Engineer: The target is human C2 domain-containing protein 3 (C2CD3).

Target sequence: SSGLLDVGLRYRRSPRTAEGVLAARTVSISVQIIRACGLQAAAKALAEREPALQFSATVGVNASVTTHLSFLPQGEQRRTHPVACSFCPEFSHHVEFTCNLVTQHCSGEACFLAELLEFAEVIFAVYHENTKSASDIISIESCKEYLLGVVKVPTKELLIKRSGITGWY

Starting minibinder: SEKVFIYVRGDDPEKLLEIAKKVLEEARKLGLEVIFEYDPKTGTVIILVTGDSPEELEKAVELAKEIAEKYGAKVEVRRE

A model of the two together, with the target as the first chain:
Amino acid sequence: SSGLLDVGLRYRRSPRTAEGVLAARTVSISVQIIRACGLQAAAKALAEREPALQFSATVGVNASVTTHLSFLPQGEQRRTHPVACSFCPEFSHHVEFTCNLVTQHCSGEACFLAELLEFAEVIFAVYHENTKSASDIISIESCKEYLLGVVKVPTKELLIKRSGITGWY
Amino acid sequence: SEKVFIYVRGDDPEKLLEIAKKVLEEARKLGLEVIFEYDPKTGTVIILVTGDSPEELEKAVELAKEIAEKYGAKVEVRRE
């Protein structure tokens, strides 16, 4: 197994006023990145591709997680601080994406954000952060970070479940 | 933020990893971020300490030297 990531997603809608559609509205999509486990296999696979990282397969990785909401620009992604030398890191990290609702027609037609969430995903990328200095990274064989795995969690259930989505993925 | 690299060399990997874990514990008390890696080819653990306070970073360096000395390990420090 490549590993698992324990995450939570929550969505809160703006209240709709009786006076109609012109009220500015935003929603929050809250993402919790709680912890990961089972990173041994990913670390071993990485070490086979990157021989300089052999210790990662037997000792632990310096794991960090990026979070990207699929319909937002890549520059809106967020990143946890790294957790040193572990195959089961505890991040206890929270991020919040503030999104604008599209103005609803007076007929009550579905908002634009809801259409996006129907097919969207929250994309988590788990990295190993190496200890190479910036001058050492100039070499073609060195990188600051290495991808361990990617987890994608569909957002469509947020349209139905007000308590949110939580669990291992 | 600022970064300090601490290279700890010795003959016993278990001792090197213990040094790194102790440095991690102490540096976190100073509000610093720490990661580390072990390189078996050179017998070195590399401890990267990151923070916003140069004073606390230097405290972490002195703690690392102190801990490593207790284990008979050699220390080299590189600041970036």
């Amino acid at each position: 197994s490549s590993g698992l990531l324990d995450v939570g997603l929550r969505y809160r809608r703006s209240p709709r006023t009786a006076e109609g559609v012109l009220a500015a509205r935003t929603v929050s999509i809250s993402v919790q990145i709680i912890r990961a486990c089972g990173l041994q296999a990913a670390a071993k696979a990485l070490a086979e591709r990157e021989p300089a990282l052999q210790f990662s397969a037997t000792v632990g990785v310096n794991a960090s997680v990026t979070t990207h909401l699929s319909f937002l620009p890549q520059g809106e992604q967020r990143r946890t601080h790294p957790v040193a030398c572990s195959f089961c890191p505890e991040f206890s990290h929270h991020v919040e994406f503030t999104c604008n609702l599209v103005t609803q027609h007076c007929s009550g037609e579905a908002c634009f954000l809801a259409e996006l969430l129907e097919f969207a995903e929250v994309i988590f990328a788990v990295y190993h952060e190496n200890t190479k200095s910036a001058s050492d990274i100039i070499s073609i064989e060195s990188c600051k970070e290495y991808l361990l795995g990617v987890v994608k969690v569909p957002t469509k259930e947020l349209l139905i479940k007000r308590s949110g989505i939580t669990g291992w993925y | 933020s600022e970064k300090v690299f601490i290279y700890v060399r010795g003959d016993d990997p278990e001792k090197l990893l213990e040094i790194a874990k102790k440095v991690l514990e102490e540096a976190r008390k100073l509000g610093l971020e720490v990661i580390f890696e072990y390189d078996p080819k050179t017998g070195t653990v590399i401890i990267l300490v990151t923070g916003d306070s140069p004073e606390e970073l230097e405290k972490a360096v002195e703690l690392a030297k102190e801990i490593a000395e207790k284990y008979g390990a050699k220390v080299e420090v590189r600041r970036e």

Analyst: All structures and binding changes here are computed predictions, not laboratory measurements.

Engineer: Does binding survive intact with isoleucine in place of the binder's Val49, a third-strand residue with no steady target contact?

Analyst: No, predicted binding weakens, so the starting design remains the baseline. Ile49 makes no steady contact either, but the binder shifts and its Phe5 leaves target Lys132 and Ser133. The extra bulk may act through the binder's fold.

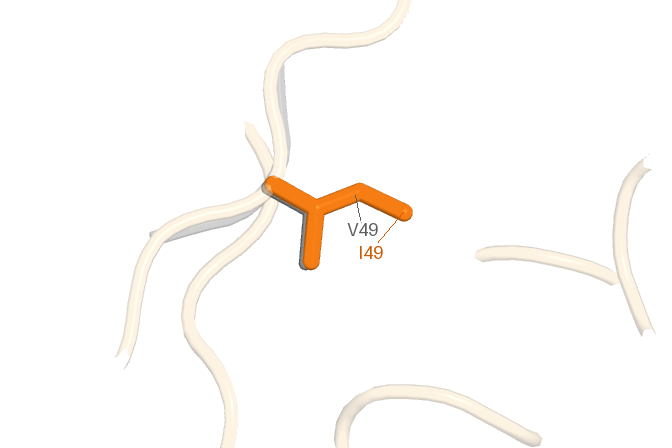
Isoleucine (orange) in place of Val49 (gray), with the old binder overlaid on the new pose and no target residue (blue) near enough to draw. Here and below, any dashes link polar atoms that lie close in one sampled model; the discussion ignores those that don't recur across predictions.

Engineer: In the binder's first helix, Leu17 touches target Val59, and Leu24 touches target Ala84. Is binding better with tryptophan in place of Leu17 and isoleucine in place of Leu24?

Analyst: No, it is predicted to be far worse. The binder has no reliable placement, so contacts cannot explain why.

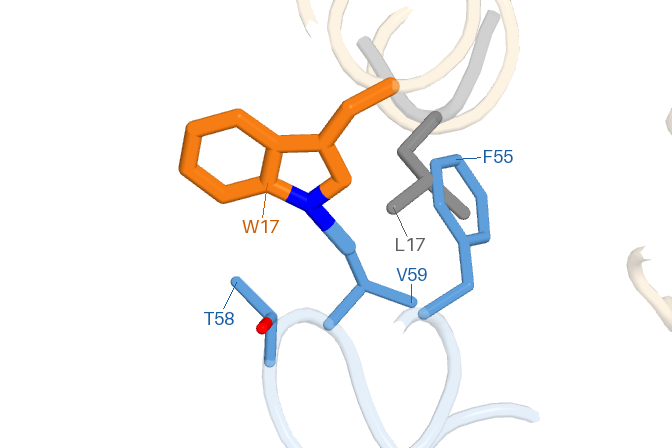
Tryptophan in place of Leu17, overlaid, with target Phe55, Thr58 and Val59.

Engineer: Does the binder attach better with isoleucines in place of Leu24 and Val49, methionine in place of loop residue Asp11, and tryptophan in place of first-helix Pro13? Only Leu24 steadily touches the target.

Analyst: No, it is expected to attach far less well. Its position is uncertain, and the four effects cannot be separated.

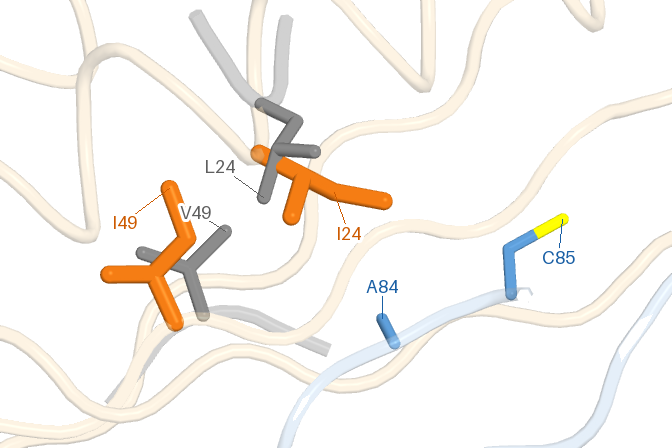
Isoleucines in place of Leu24 and Val49, with target Ala84 and Cys85.

Engineer: Binder Glu33, on the second strand, hydrogen-bonds to target His81 and touches Pro82 beside it. Does tyrosine in place of Glu33, with those same two isoleucines, weaken or strengthen association?

Analyst: It weakens the modelled association. Tyr33 rests against target His81 without the hydrogen bond, Ile24 only grazes target Ala84, and Ile49 stays out of contact. Binder Leu17 also loses target Val59, so looser helix packing may contribute.

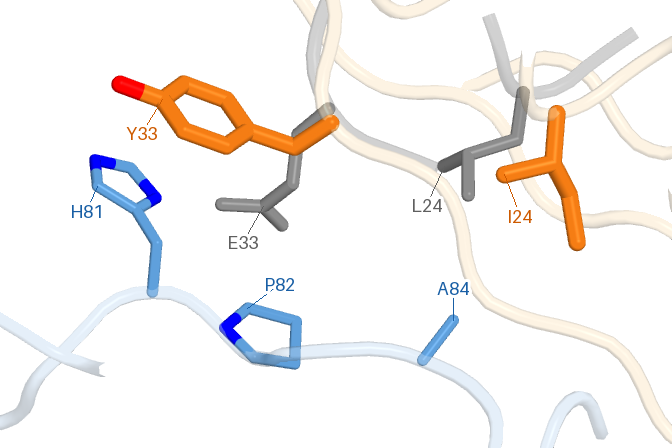
Tyrosine in place of Glu33 and isoleucine in place of Leu24, with target His81, Pro82 and Ala84.

Engineer: Second-strand Phe36 touches the target's Ala84 and Cys85 and makes a backbone hydrogen bond to its Asn62. Does binding go down with valine in place of Phe36, tryptophan in place of Leu17 and tyrosine in place of Glu33?

Analyst: No, predicted binding goes up, and this variant becomes the baseline. Trp17 spans target Phe55, Val59 and Cys85, while Tyr33 meets target His81. Val36 keeps the backbone bond and target Cys85. The smaller valine may make room for tryptophan to cover this hydrophobic patch, though no substitution is isolated.

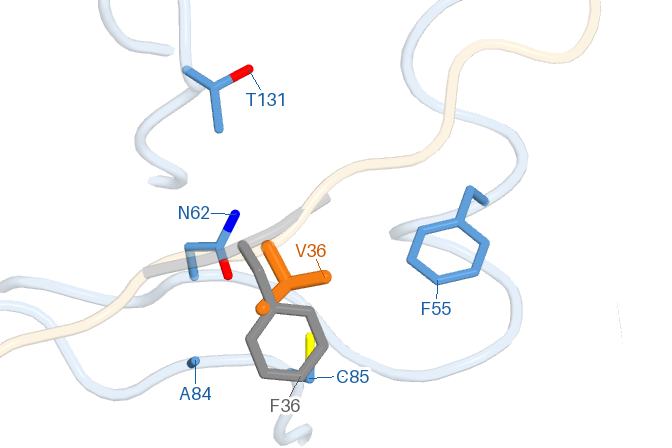
Valine in place of Phe36, with target Phe55, Asn62, Ala84 and Cys85.

Engineer: Does binding survive with glutamate back in place of Tyr33, which touches target His81, and leucine in place of third-strand Val45, which has no steady contact?

Analyst: No, it weakens greatly in the prediction, leaving no dependable binding position. Losing the ring against histidine or crowding the binder's fold could be responsible.

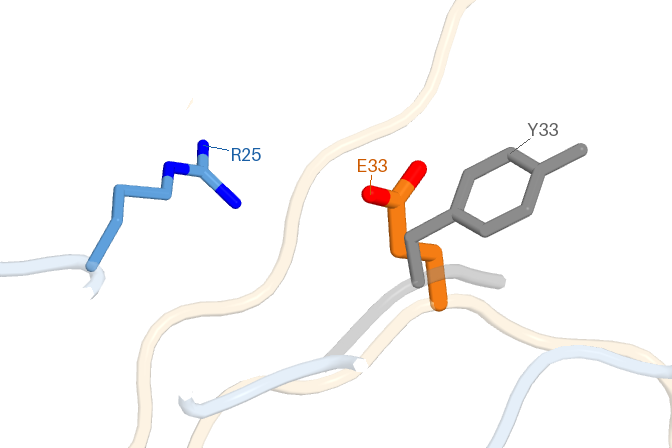
Glutamate in place of Tyr33, overlaid, with target Arg25.

Engineer: Is binding better with histidine in place of Tyr33, methionine in place of Val45 and isoleucine in place of Ala20, a first-helix residue without steady target contact?

Analyst: No, computed binding is far worse, with no trustworthy contacts to interpret. Both variants that replace Tyr33 also enlarge Val45, so the cause stays open.

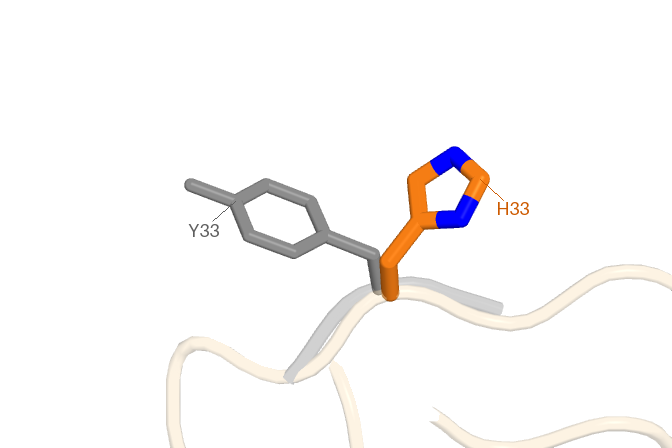
Histidine in place of Tyr33, overlaid, with no target residue near enough to draw.

Engineer: Second-strand Glu37 touches target Asn130 and Thr131, hydrogen-bonding to the latter's side chain and backbone. Binder Val8 and Arg9, on the first strand, and loop residue Asp12 lack steady contacts. Does the binder attach better with threonine in place of Glu37, and isoleucine, glutamate and serine in place of those three, respectively?

Analyst: Yes, it is predicted to attach better, and all four enter the baseline. Thr37 keeps the packing and the bond to the target's backbone, while the other three still make no steady contact. The binder shifts, bringing its Val34 onto target Ala84 and its Asp39 into a hydrogen bond with target Ser133. Threonine is short and suits strands, which may help, but the credit cannot be divided.

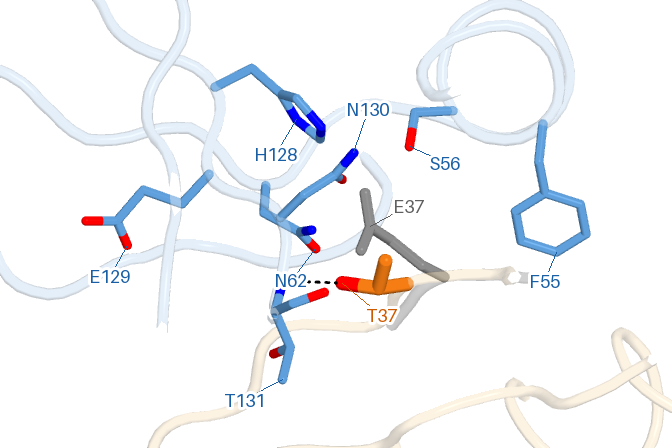
Threonine in place of Glu37, with target residues including Asn62, Asn130 and Thr131.

Engineer: Binder Pro13 now brushes target Phe55. Does tryptophan in place of Pro13, alone, weaken or strengthen association?

Analyst: It weakens the predicted association. Trp13 finds no steady partner, and binder Tyr33, Val34 and Thr37 lose packing against target Pro82, Ala84 and Thr131, respectively. Proline may help set the start of the helix.

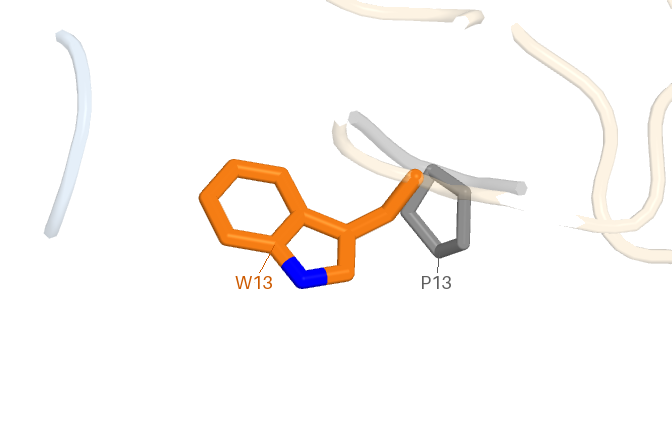
Tryptophan in place of Pro13, with no target residue near enough to draw.

Engineer: Does binding go down when that substitution comes with isoleucine in place of Val4, a first-strand residue without steady target contact?

Analyst: Yes, modelled binding falls far below the baseline, and the placement becomes unreliable. Ile4 seems to add harm alongside Trp13, perhaps by crowding the fold.

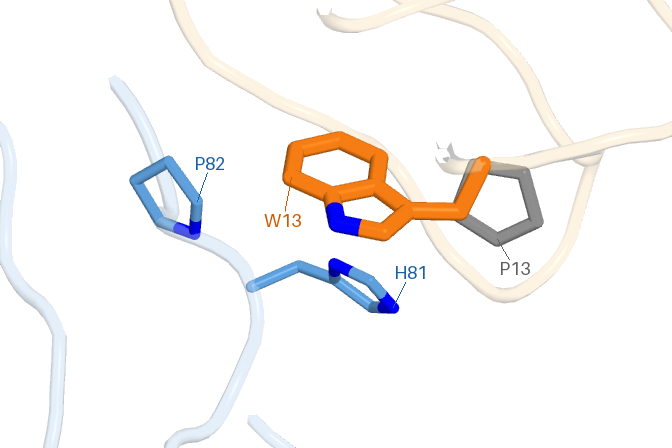
Tryptophan in place of Pro13, overlaid, with target His81 and Pro82.

Engineer: First-strand Phe5 lies against target Thr131 and Ser142. Does binding survive with glutamine in place of Phe5 and methionine in place of Pro13?

Analyst: No, it is expected to weaken sharply, and no convincing arrangement emerges. Losing either the hydrophobic ring or the rigid proline might matter.

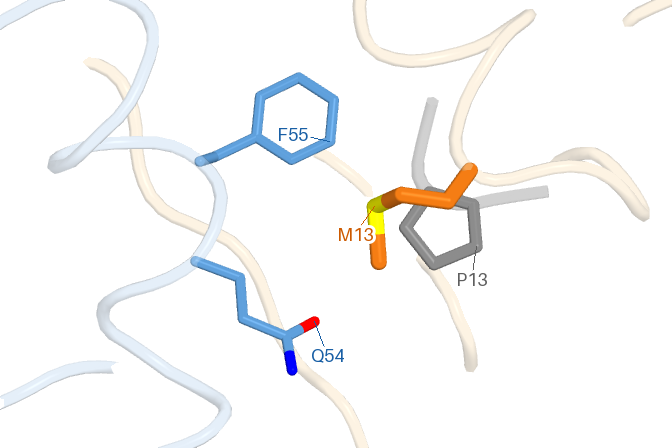
Methionine in place of Pro13, overlaid, with target Gln54 and Phe55.

Engineer: Binder Leu24 now touches target Ala84 and Cys85, while Asp11 still has no steady partner. Is binding better with isoleucine in place of Leu24 and methionine in place of Asp11?

Analyst: Yes, predicted binding is better, and both join the baseline. Ile24 touches the same pair, Met11 has no steady contact, and binder Asp39 loses its bond to target Ser133, so contacts don't explain the gain. Both substitutions appear in earlier losing variants, suggesting that context matters.

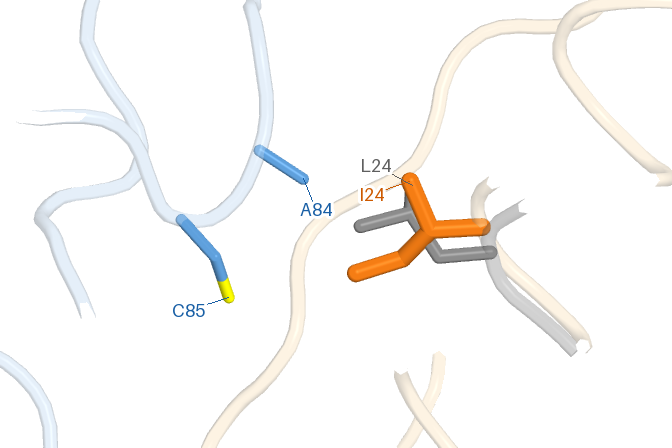
Isoleucine in place of Leu24, with target Ala84 and Cys85.

Engineer: Does the binder attach better with leucine in place of Phe5, which still touches target Thr131 and Ser142?

Analyst: No, modelled attachment is about as before, so Phe5 stays. Leu5 meets target Ile140 instead, and binder Lys3 gains a salt bridge to target Glu141, possibly compensating for the ring.

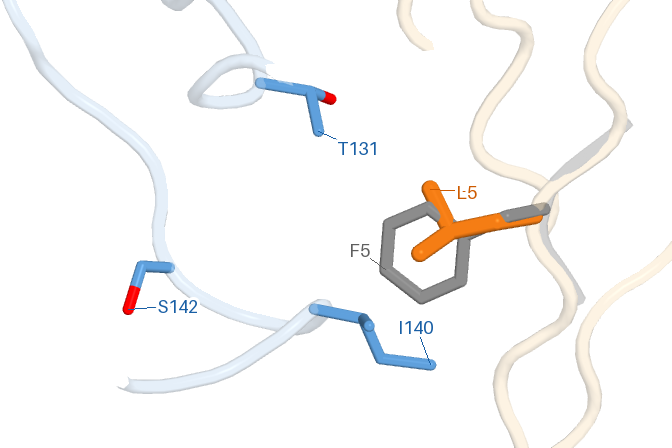
Leucine in place of Phe5, with target Thr131, Ile140 and Ser142.

Engineer: Binder Thr37 touches target Asn130 and Thr131 and bonds to the latter's backbone. Does histidine in place of Thr37 weaken or strengthen association?

Analyst: It greatly weakens the computed association. His37 touches and hydrogen-bonds to target Asn130, but both it and binder Ile46 lose target Thr131. The ring probably cannot fit where threonine or flexible glutamate reaches that backbone.

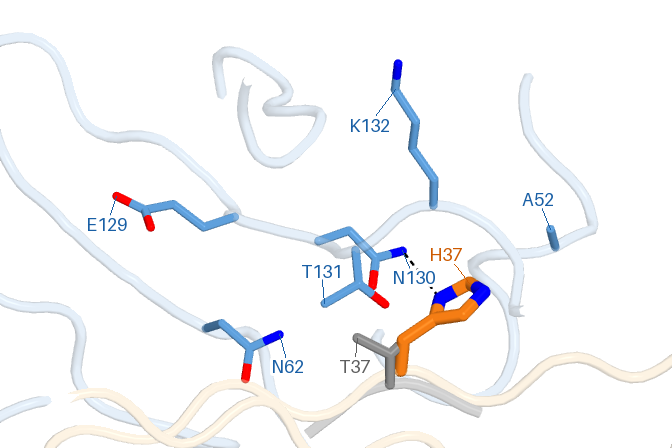
Histidine in place of Thr37, with target residues including Asn62, Asn130 and Thr131.

Engineer: Which design is best overall?

Analyst: The baseline carrying Ile8, Glu9, Met11, Ser12, Trp17, Ile24, Tyr33, Val36 and Thr37, which is predicted to bind far better than the start.

Its sequence: SEKVFIYIEGMSPEKLWEIAKKVIEEARKLGLYVIVTYDPKTGTVIILVTGDSPEELEKAVELAKEIAEKYGAKVEVRRE

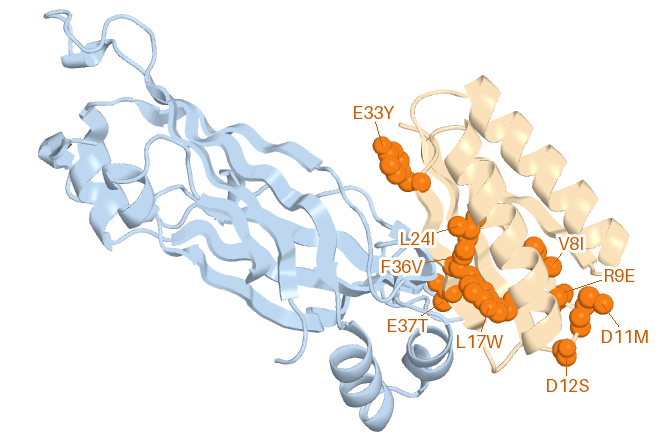
The final complex, with the target pale blue, the binder pale orange and side chains differing from the start as orange spheres.

Engineer: What does this target want from a binder?

Analyst: The predictions favor an interface carried by the binder's second strand and first helix. On the strand, that means an aromatic at 33 against target His81 and Pro82, and branched hydrophobic residues at 34 to 36, with a backbone bond from 36 to target Asn62. Position 37 suits a small polar residue that bonds to the backbone of target Thr131.

On the helix, they favor a large aromatic at 17 over target Phe55, Val59 and Cys85, accompanied by valine at binder position 36, and an aliphatic residue at 24 against target Ala84 and Cys85. Binder position 5 accepts phenylalanine or leucine.

They disfavor histidine at 37, tryptophan at 13 and isoleucine at 49. Variants enlarging binder positions 4, 20 or 45 also fare poorly, although always alongside other substitutions.